Target, a lactococcin 972 family bacteriocin from Kroppenstedtia: MSLALALTFASVSSANAASGSVDLTDVAPLKSDAVTPFSENVGGGTWDYGTRLVNFGTQKEVYSNYYHATKNHGSTAQIGTKSNSSCVRPKSTSYASARGGLFDSTRAFWNTSCKP

Starting binder, a 124-residue nanobody: QVQLQESGGGLEQAGDSLRLSCAASGLTSDDYFMGWFRQAPGKEREFVAYIDWSDGFTYYTNSVKGRFTISRDNAKNTVYLQMNSLKPEDTAVYYCARLDFGGNRRSPKWYPYWGQGTQVTVSS

The two are predicted to dock like this:
Amino acid sequence: MSLALALTFASVSSANAASGSVDLTDVAPLKSDAVTPFSENVGGGTWDYGTRLVNFGTQKEVYSNYYHATKNHGSTAQIGTKSNSSCVRPKSTSYASARGGLFDSTRAFWNTSCKP
Amino acid sequence: QVQLQESGGGLEQAGDSLRLSCAASGLTSDDYFMGWFRQAPGKEREFVAYIDWSDGFTYYTNSVKGRFTISRDNAKNTVYLQMNSLKPEDTAVYYCARLDFGGNRRSPKWYPYWGQGTQVTVSS
């Protein structure tokens, strides 16, 4: 009789969230020192994201910056129909940003599953 | 591509003044931040000041507020750090940095572009 059933104890963790996102459509884009980027520890990395006014207050910018010390990782910034992404190796910051209308749908993403 | 070049470092005595310059090239818009950071021997790089290029808004770390002034010359694409009332604690390599989009302006990890650094030494 093989002890192959013992392999069912190999790993129980499937909690590696490979990605996440946040809807920023209704977040007021702020100017200057009032821009407090949302900063969260997610997926084992540090996520810095938010919106701001650009182009003399006529446009909105979304940004998604993600740092991970040990995994390939990336980020995406979406506004309206625009989507910009970046993917980098560990110990570099992934920077992503996009600009659109003040009332455009707006979302930021992070992931640890991309291949640079 | 963005290139940054610091100048103006040197050896000063406590109480003296010094002005650092950071010339920037490769600029494509006015919606960016320029920051000054410093790194003392054996320590991590720390925030000193930033300026929002679009409207000239400035922010300073507490230990330099009232002594240091960040400013810009748009015609020369140059940012300055005027350092008055220097203290031995101000001894460090000073770096200028640029952030072209939103992000935490007070943390060095979120700045993609950096100069080479200029040494400032303040003796007591």
């Amino acid at each position: 009789m093989s002890l192959a059933l013992a392999l069912t104890f190999a790993s129980v963790s499937s909690a590696n969230a490979a990605s996440g996102s946040v809807d920023l459509t209704d977040v007021a884009p702020l100017k200057s020192d009032a821009v407090t980027p949302f900063s969260e520890n997610v997926g084992g990395g540090t996520w810095d994201y938010g919106t701001r006014l650009v182009n003399f207050g006529t446009q909105k910018e979304v940004y998604s910056n993600y740092y991970h010390a040990t995994k390939n990782h990336g980020s995406t910034a979406q506004i309206g129909t625009k989507s910009n992404s970046s993917c980098v190796r560990p110990k570099s910051t992934s920077y992503a940003s996009a600009r659109g209308g003040l009332f455009d749908s707006t979302r930021a993403f992070w992931n640890t599953s991309c291949k640079p | 591509q963005v290139q940054l070049q610091e100048s103006g470092g040197g050896l000063e005595q406590a109480g003296d003044s010094l002005r650092l310059s950071c010339a920037a090239s490769g600029l494509t818009s006015d919606d960016y931040f320029m920051g000054w950071f410093r790194q003392a021997p054996g320590k991590e790089r720390e925030f000193v000041a930033y300026i929002d290029w679009s409207d000239g808004f400035t922010y300073y770390t507490n230990s330099v507020k009232g002594r240091f002034t960040i400013s810009r010359d748009n015609a020369k694409n140059t940012v300055y750090l005027q350092m008055n009332s220097l203290k031995p604690e101000d001894t460090a390599v000073y770096y200028c940095a640029r952030l072209d989009f939103g992000g935490n302006r007070r943390s060095p990890k979120w700045y993609p572009y950096w100069g080479q650094g200029t040494q400032v030494t303040v003796s007591s």

The site is a surface of target strands, including Thr46, Asp48, Arg52, Glu61, Tyr63, Asn65, Tyr67, Tyr95 and Ser97, bordered by loops such as Lys31 to Pro37. The nanobody's third binding loop, CDR3, lies against these strands, while CDR1 reaches target Arg52 and Arg99 and CDR2 meets target Lys31. Numbering is sequential along each chain and follows no antibody scheme. All structures and outcomes here are computed, and none comes from a binding measurement.

Each variant is made from and compared with the reference, the best design so far, which is initially the starting nanobody.

## Variant 1: G103P

The swap G103P puts proline at a CDR3 glycine that only grazes target Pro37, Asp48, Tyr63 and Asn65. The modelled interaction gets much weaker. No reliable pose remains to inspect, but the loop may need glycine's small size or backbone freedom here.

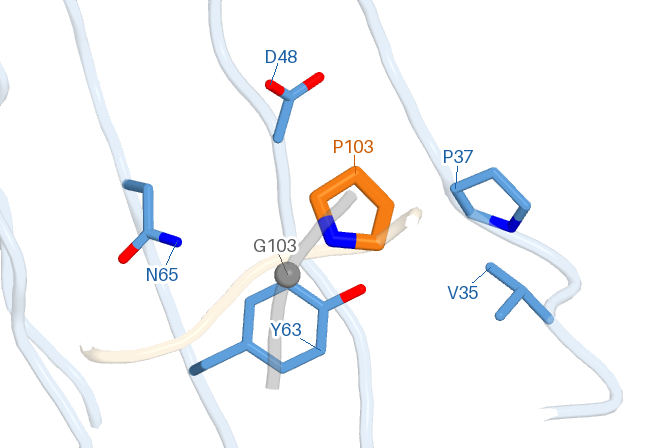
G103P near target Pro37, Asp48, Tyr63 and Asn65, with the old residue in gray, the new one in orange and target residues in blue. Each close-up shows one of several predicted models, with close polar atoms joined by dashes; the text goes by what most predictions agree on, which may be fewer bonds.

## Variant 2: K109Y, W110F and P112V

Three CDR3 residues change together. Lys109 rests on target Tyr67, and its backbone hydrogen-bonds to Thr93 and Tyr95. Binder Trp110 covers target Thr46, Asp48, Asn65, Tyr66, Tyr67 and Thr93, and binder Pro112 sits against target Tyr95.

The result is a far weaker modelled interaction, with no dependable placement of the binder. Phenylalanine may be too small for the surface that tryptophan covers, although the three effects cannot be separated.

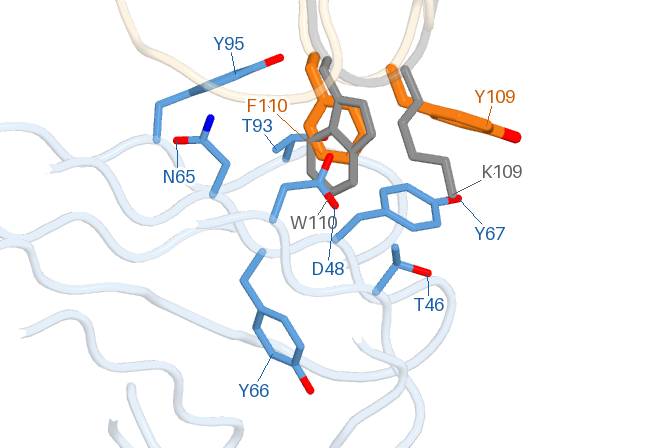
W110F and K109Y with target Thr46, Asp48, Asn65, Tyr67 and Tyr95.

## Variant 3: F101H and S107D

In CDR3, Phe101 lies against target Tyr95 and Ser97, whereas binder Ser107 has no lasting contact. With both swaps the modelled interaction gets stronger, and this variant becomes the reference.

His101 keeps the packing and adds a hydrogen bond to target Asn65, while binder Asp107 finds no steady partner. Elsewhere, binder Asp31 gains packing on target Arg99 and binder Trp110 a hydrogen bond to target Asp48, though the backbones of binder Trp110 and Tyr111 lose their bonds to target Tyr95. A ring that can also hydrogen-bond plausibly suits this partly polar patch, but S107D may contribute.

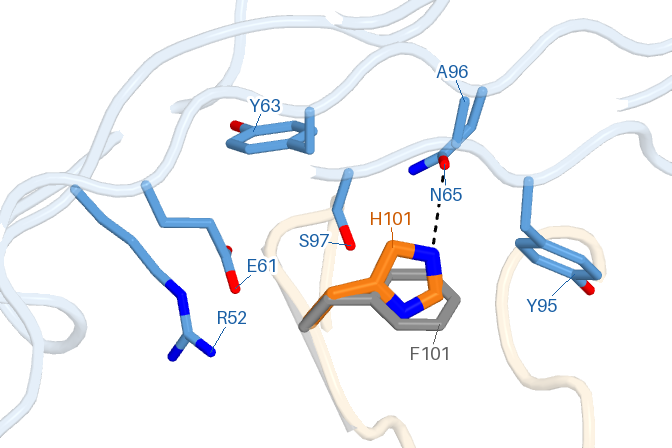
F101H with target Asn65, Tyr95, Ser97 and their neighbours.

## Variant 4: H101D

Aspartate replaces binder His101, which hydrogen-bonds to target Asn65 and leans on Tyr95 and Ser97. This weakens the modelled interaction sharply and leaves the pose uncertain. Loss of the ring is a likely cause, perhaps compounded by a negative charge near target Glu61.

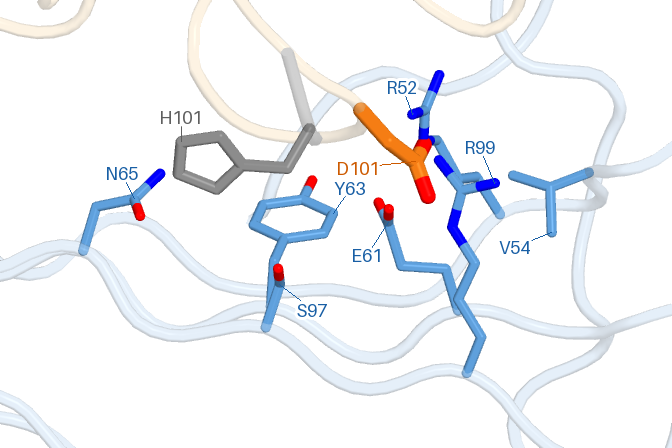
H101D laid onto the earlier design's pose, with target Arg52, Glu61, Asn65 and Ser97.

## Variant 5: F57A, Y111V and P112L

Phe57 in CDR2 brushes target Asp33. In CDR3, Tyr111 touches target Tyr95 lightly and Pro112 packs against it. After the three swaps, the modelled interaction is much weaker. No trustworthy pose emerges, so disturbed packing around target Tyr95 is only one possible explanation.

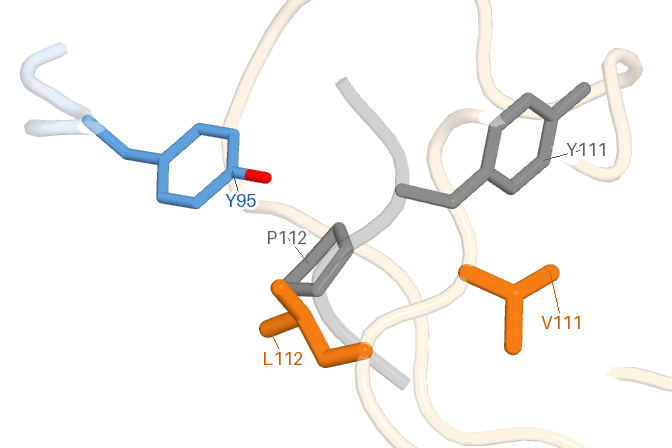
P112L and Y111V beside target Tyr95.

## Variant 6: F33Y

This swap adds a hydroxyl to Phe33, a CDR1 residue that rests against target Arg52. The modelled interaction strengthens, and F33Y joins the reference.

Tyr33 preserves the packing and also hydrogen-bonds to target Arg52, although the bond from binder Trp110 to target Asp48 is lost. The gain probably comes from offering arginine a hydrogen-bond acceptor without giving up the ring.

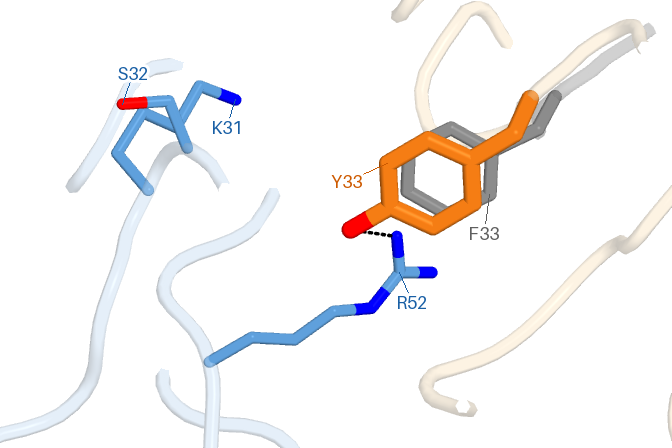
F33Y with target Lys31, Ser32 and Arg52.

## Variant 7: H101Q

Glutamine takes the place of binder His101, which in the current reference contacts target Tyr95 and Ser97. A much weaker modelled interaction follows, without a credible pose. Glutamine is neutral and can hydrogen-bond much as histidine does, so this result and H101D together suggest that the flat ring matters.

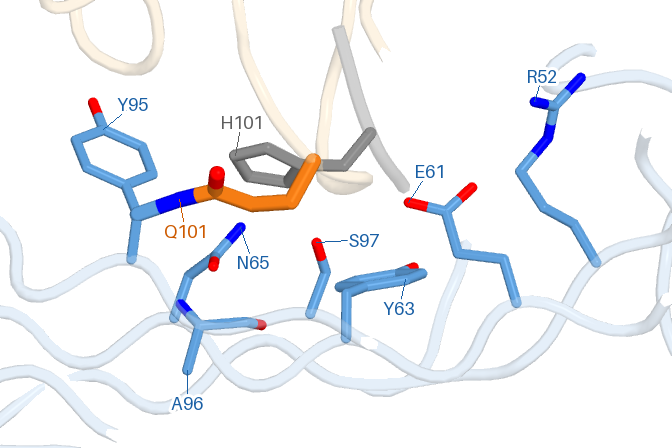
H101Q with target Glu61, Asn65, Tyr95 and Ser97.

## Variant 8: G103Y

Binder Gly103, in faint contact with target Asp48, Tyr63 and Asn65, becomes tyrosine. The modelled interaction weakens greatly, and the binder cannot be placed with confidence. As with proline, the likely difficulty is crowding or an altered loop shape. Sparse contacts around a glycine need not mean that there is room to fill.

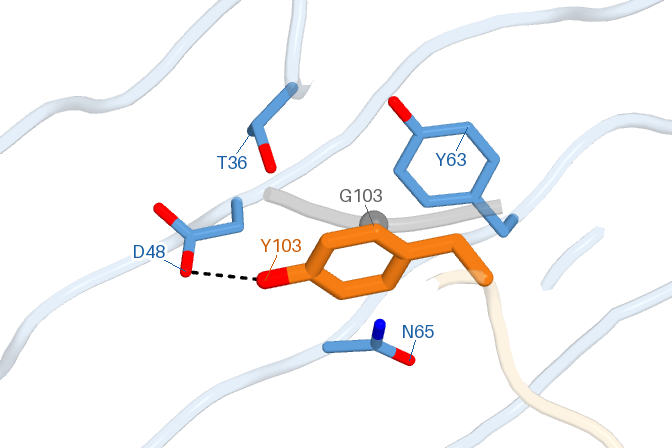
G103Y with target Thr36, Asp48, Tyr63 and Asn65.

## Variant 9: F57P, L99S and K109R

Binder Phe57 now lies against target Ser32, and binder Leu99 has no persistent contact. Lys109 in CDR3 rests on target Thr46 and Tyr67, with backbone hydrogen bonds to Thr93 and Tyr95. Together the swaps make the modelled interaction stronger, and all three are carried forward.

Arg109 retains the lysine's contacts and adds a hydrogen bond to target Thr46. Binder Pro57 meets both Ser32 and Asp33 of the target, while binder Ser99 remains without a steady partner. A salt bridge between binder Arg105 and target Asp33 disappears. Arginine's additional hydrogen-bond donors and proline's fit against the target loop could each help, but neither is tested alone.

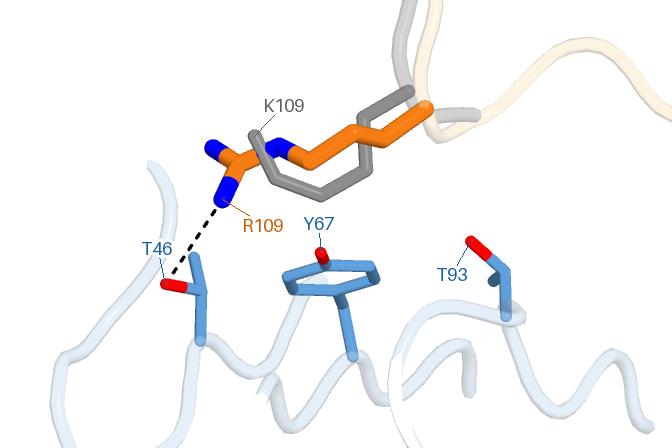
K109R with target Thr46, Tyr67 and Thr93.

## Variant 10: G103N and R105S

Both CDR3 residues make only glancing contacts, Gly103 with target Asp48, Tyr63 and Asn65, and Arg105 with target Ala34, Val35 and Thr36. The modelled interaction gets far weaker.

Asn103 engages the target no more than glycine does, and Ser105 has no stable contact. Binder Trp53 picks up target Phe56, while binder Pro57 loses target Ser32. These small changes explain little of the drop. Strain at position 103 would fit the earlier swaps there, though R105S may share responsibility.

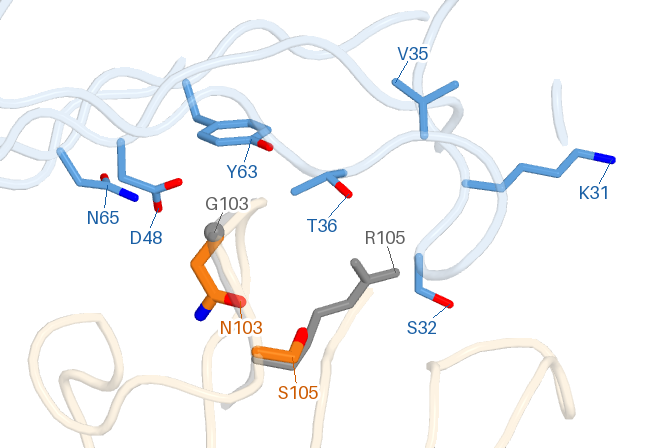
G103N and R105S with target Val35, Thr36, Asp48, Tyr63 and Asn65.

## Variant 11: P112L

Leucine replaces binder Pro112, which sits against target Tyr95. The modelled interaction is weaker, though the loss is not severe. Leu112 still contacts the same tyrosine, so the contacts offer no explanation. Proline's rigidity may help to hold this end of CDR3 in shape.

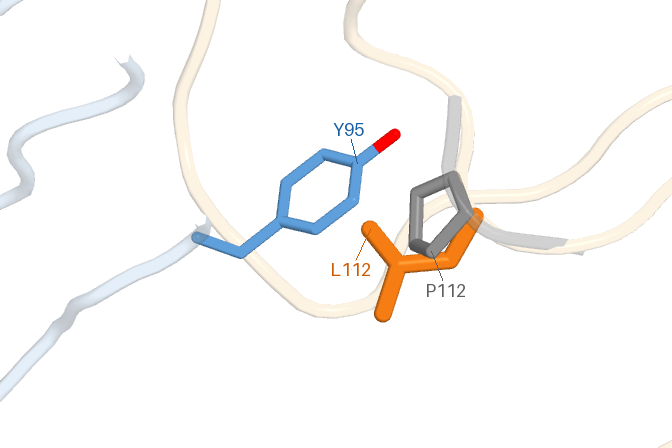
P112L beside target Tyr95.

## Variant 12: H101F and G102S

In this reference, binder His101 packs against target Ser97 and hydrogen-bonds to it, and the backbone of binder Gly102 bonds to target Glu61 and Asn65. Swapping the pair weakens the modelled interaction substantially.

The binder shifts, with Phe101 lying on target Tyr95. Ser102 hydrogen-bonds to target Arg52 and Glu61, touches Tyr63 and keeps the backbone bond to Asn65. Binder Asp31 gains a salt bridge to target Arg52 but loses its backbone bond to that residue and its contacts with Val54 and Asn55. A side chain at position 102 may push the binder out of register, although H101F complicates the reading.

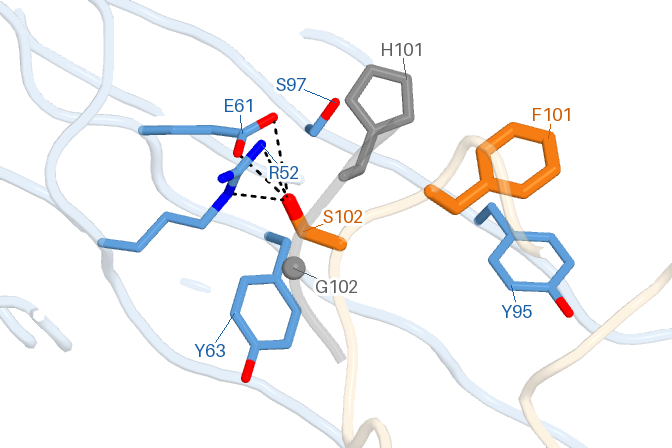
G102S and H101F with target Arg52, Glu61, Tyr63, Tyr95 and Ser97.

## Variant 13: D31L, G103L and R105I

Asp31 in CDR1 forms a salt bridge with target Arg99, lies against Val54 and hydrogen-bonds with Arg52 and Asn55. Binder Gly103 skims the target strands, and binder Arg105 the loop from Ala34 to Thr36. With hydrophobic residues at all three positions, the modelled interaction is far weaker and the pose unresolved. Losing the charge pair could be costly, but so could replacing Gly103.

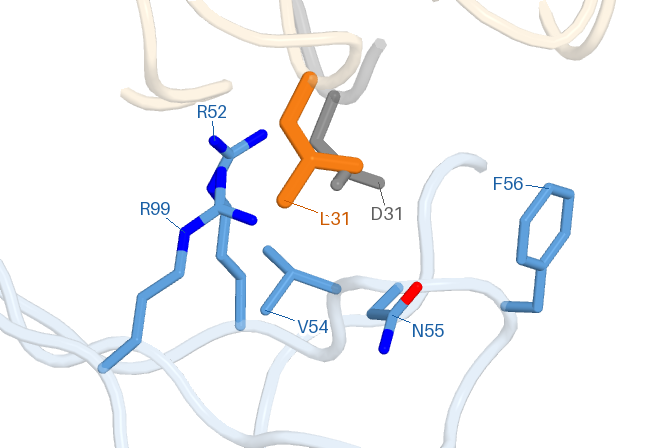
D31L laid onto the earlier design's pose, with target Arg52, Val54, Asn55 and Arg99.

## Variant 14: G102A

This swap adds only a methyl group to binder Gly102, whose backbone hydrogen-bonds to target Glu61 and Asn65. The modelled interaction becomes much weaker.

Ala102 presses on target Arg52 and Tyr63 and keeps the bond to Asn65, but not that to Glu61. As the pose moves, binder Asp52 gains a salt bridge to target Arg52, and binder Tyr59 meets target Asp33. Binder Asp31 loses the same contacts as in variant 12. The backbone at position 102 probably lies too close to the target to accommodate a side chain.

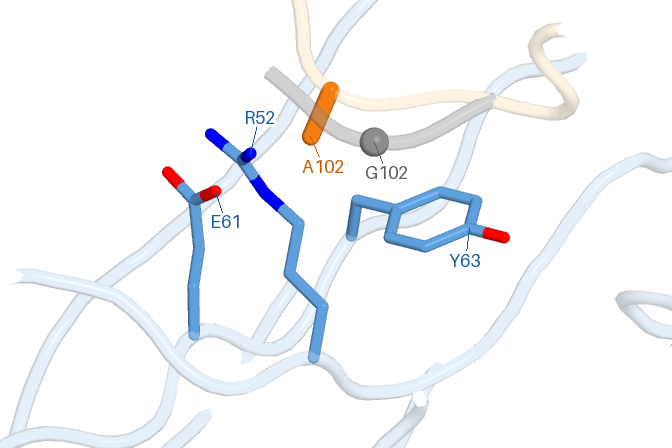
G102A with target Arg52, Glu61 and Tyr63.

## Variant 15: W53Q and G103Y

Trp53 in CDR2 rests on target Ser32 and Arg52, while binder Gly103 just reaches target Asp48, Tyr63 and Asn65. The two swaps give a greatly weakened modelled interaction and no convincing pose. G103Y does the same alone in variant 8, so the cost of W53Q, if any, is unknown.

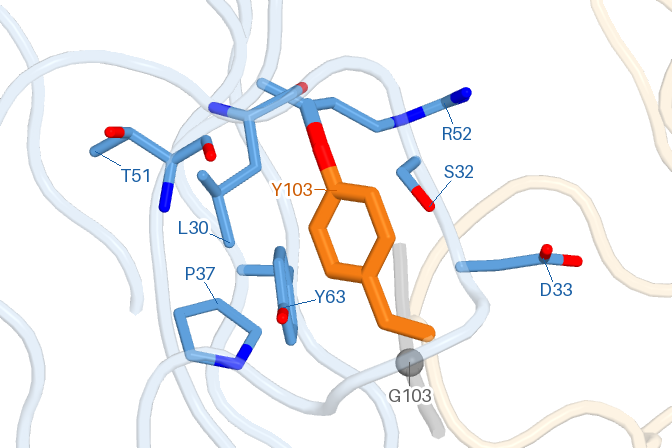
G103Y with target Ser32, Asp33, Pro37, Arg52 and Tyr63.

## Variant 16: R105Q and Y111V

Binder Arg105 lightly touches target Ala34 to Thr36, and the backbone of binder Tyr111 hydrogen-bonds to target Tyr95. Here the modelled interaction weakens by a wide margin.

In a displaced pose, Gln105 grazes target Ser97, binder Val111 has no steady contact, and binder Arg109 loses its packing on target Thr46. The tyrosine side chain may support the loop shape that presents its backbone, but neither swap is isolated.

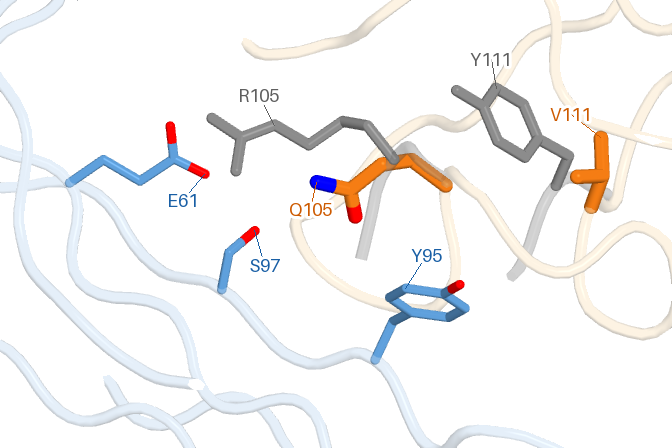
R105Q and Y111V, with the old binder laid onto the new pose, near target Glu61, Tyr95 and Ser97.

## Variant 17: S99N and H101F

Binder Ser99 has no regular partner on the target, and binder His101 both touches and hydrogen-bonds to target Ser97. The modelled interaction gets weaker, so the reference stands.

Asn99 likewise makes no steady contact, and Phe101 lies against target Glu61 and Ser97 without the hydrogen bond. Target Arg99 gains a bond to the backbone of binder Asp100 but loses packing with binder Asp31. A preference for a polar ring would agree with variant 3, although both comparisons include a second swap.

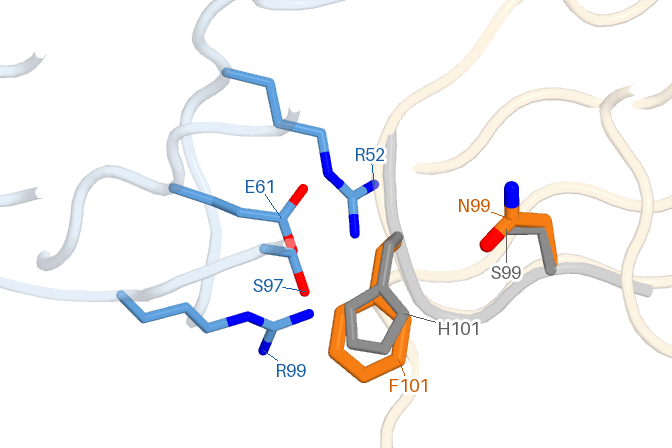
H101F and S99N with target Arg52, Glu61, Ser97 and Arg99.

## Final design and preferences of the site

The best design is variant 9, which carries F33Y, F57P, L99S, F101H, S107D and K109R. Its modelled interaction is much stronger than that of the starting nanobody, and its interface is predicted with confidence.

Final sequence: QVQLQESGGGLEQAGDSLRLSCAASGLTSDDYYMGWFRQAPGKEREFVAYIDWSDGPTYYTNSVKGRFTISRDNAKNTVYLQMNSLKPEDTAVYYCARSDHGGNRRDPRWYPYWGQGTQVTVSS

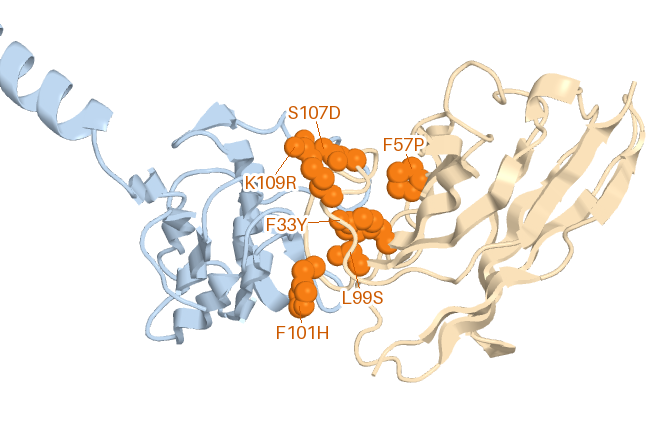
The whole final complex, with the target in pale blue, the binder in pale orange and side chains that differ from the start as orange spheres.

The predictions favor a CDR3 that lies close against the target strands, making backbone hydrogen bonds from binder positions 100, 102, 104, 109 and 111. Within it, they favor glycine at 102 and 103, a ring at 101, preferably histidine, and proline at 112 against target Tyr95. The best design also has a long hydrogen-bond donor, Arg109, reaching target Thr46, followed by the broad ring of Trp110 and by Tyr111, although these positions change only alongside others.

Outside CDR3, the favored binder pairs acidic Asp31 with target Arg99 and sets the rings of Trp53 and Pro57 against the target loop at Ser32. Tyrosine is preferred to phenylalanine at binder position 33, though its bond to target Arg52 is not among the final design's steady contacts.

The predictions argue most clearly against adding a side chain at binder position 102 or 103 and against removing the ring at 101, and less strongly against leucine at 112. Every gain in modelled strength includes a conservative swap that keeps existing packing and adds a hydrogen bond.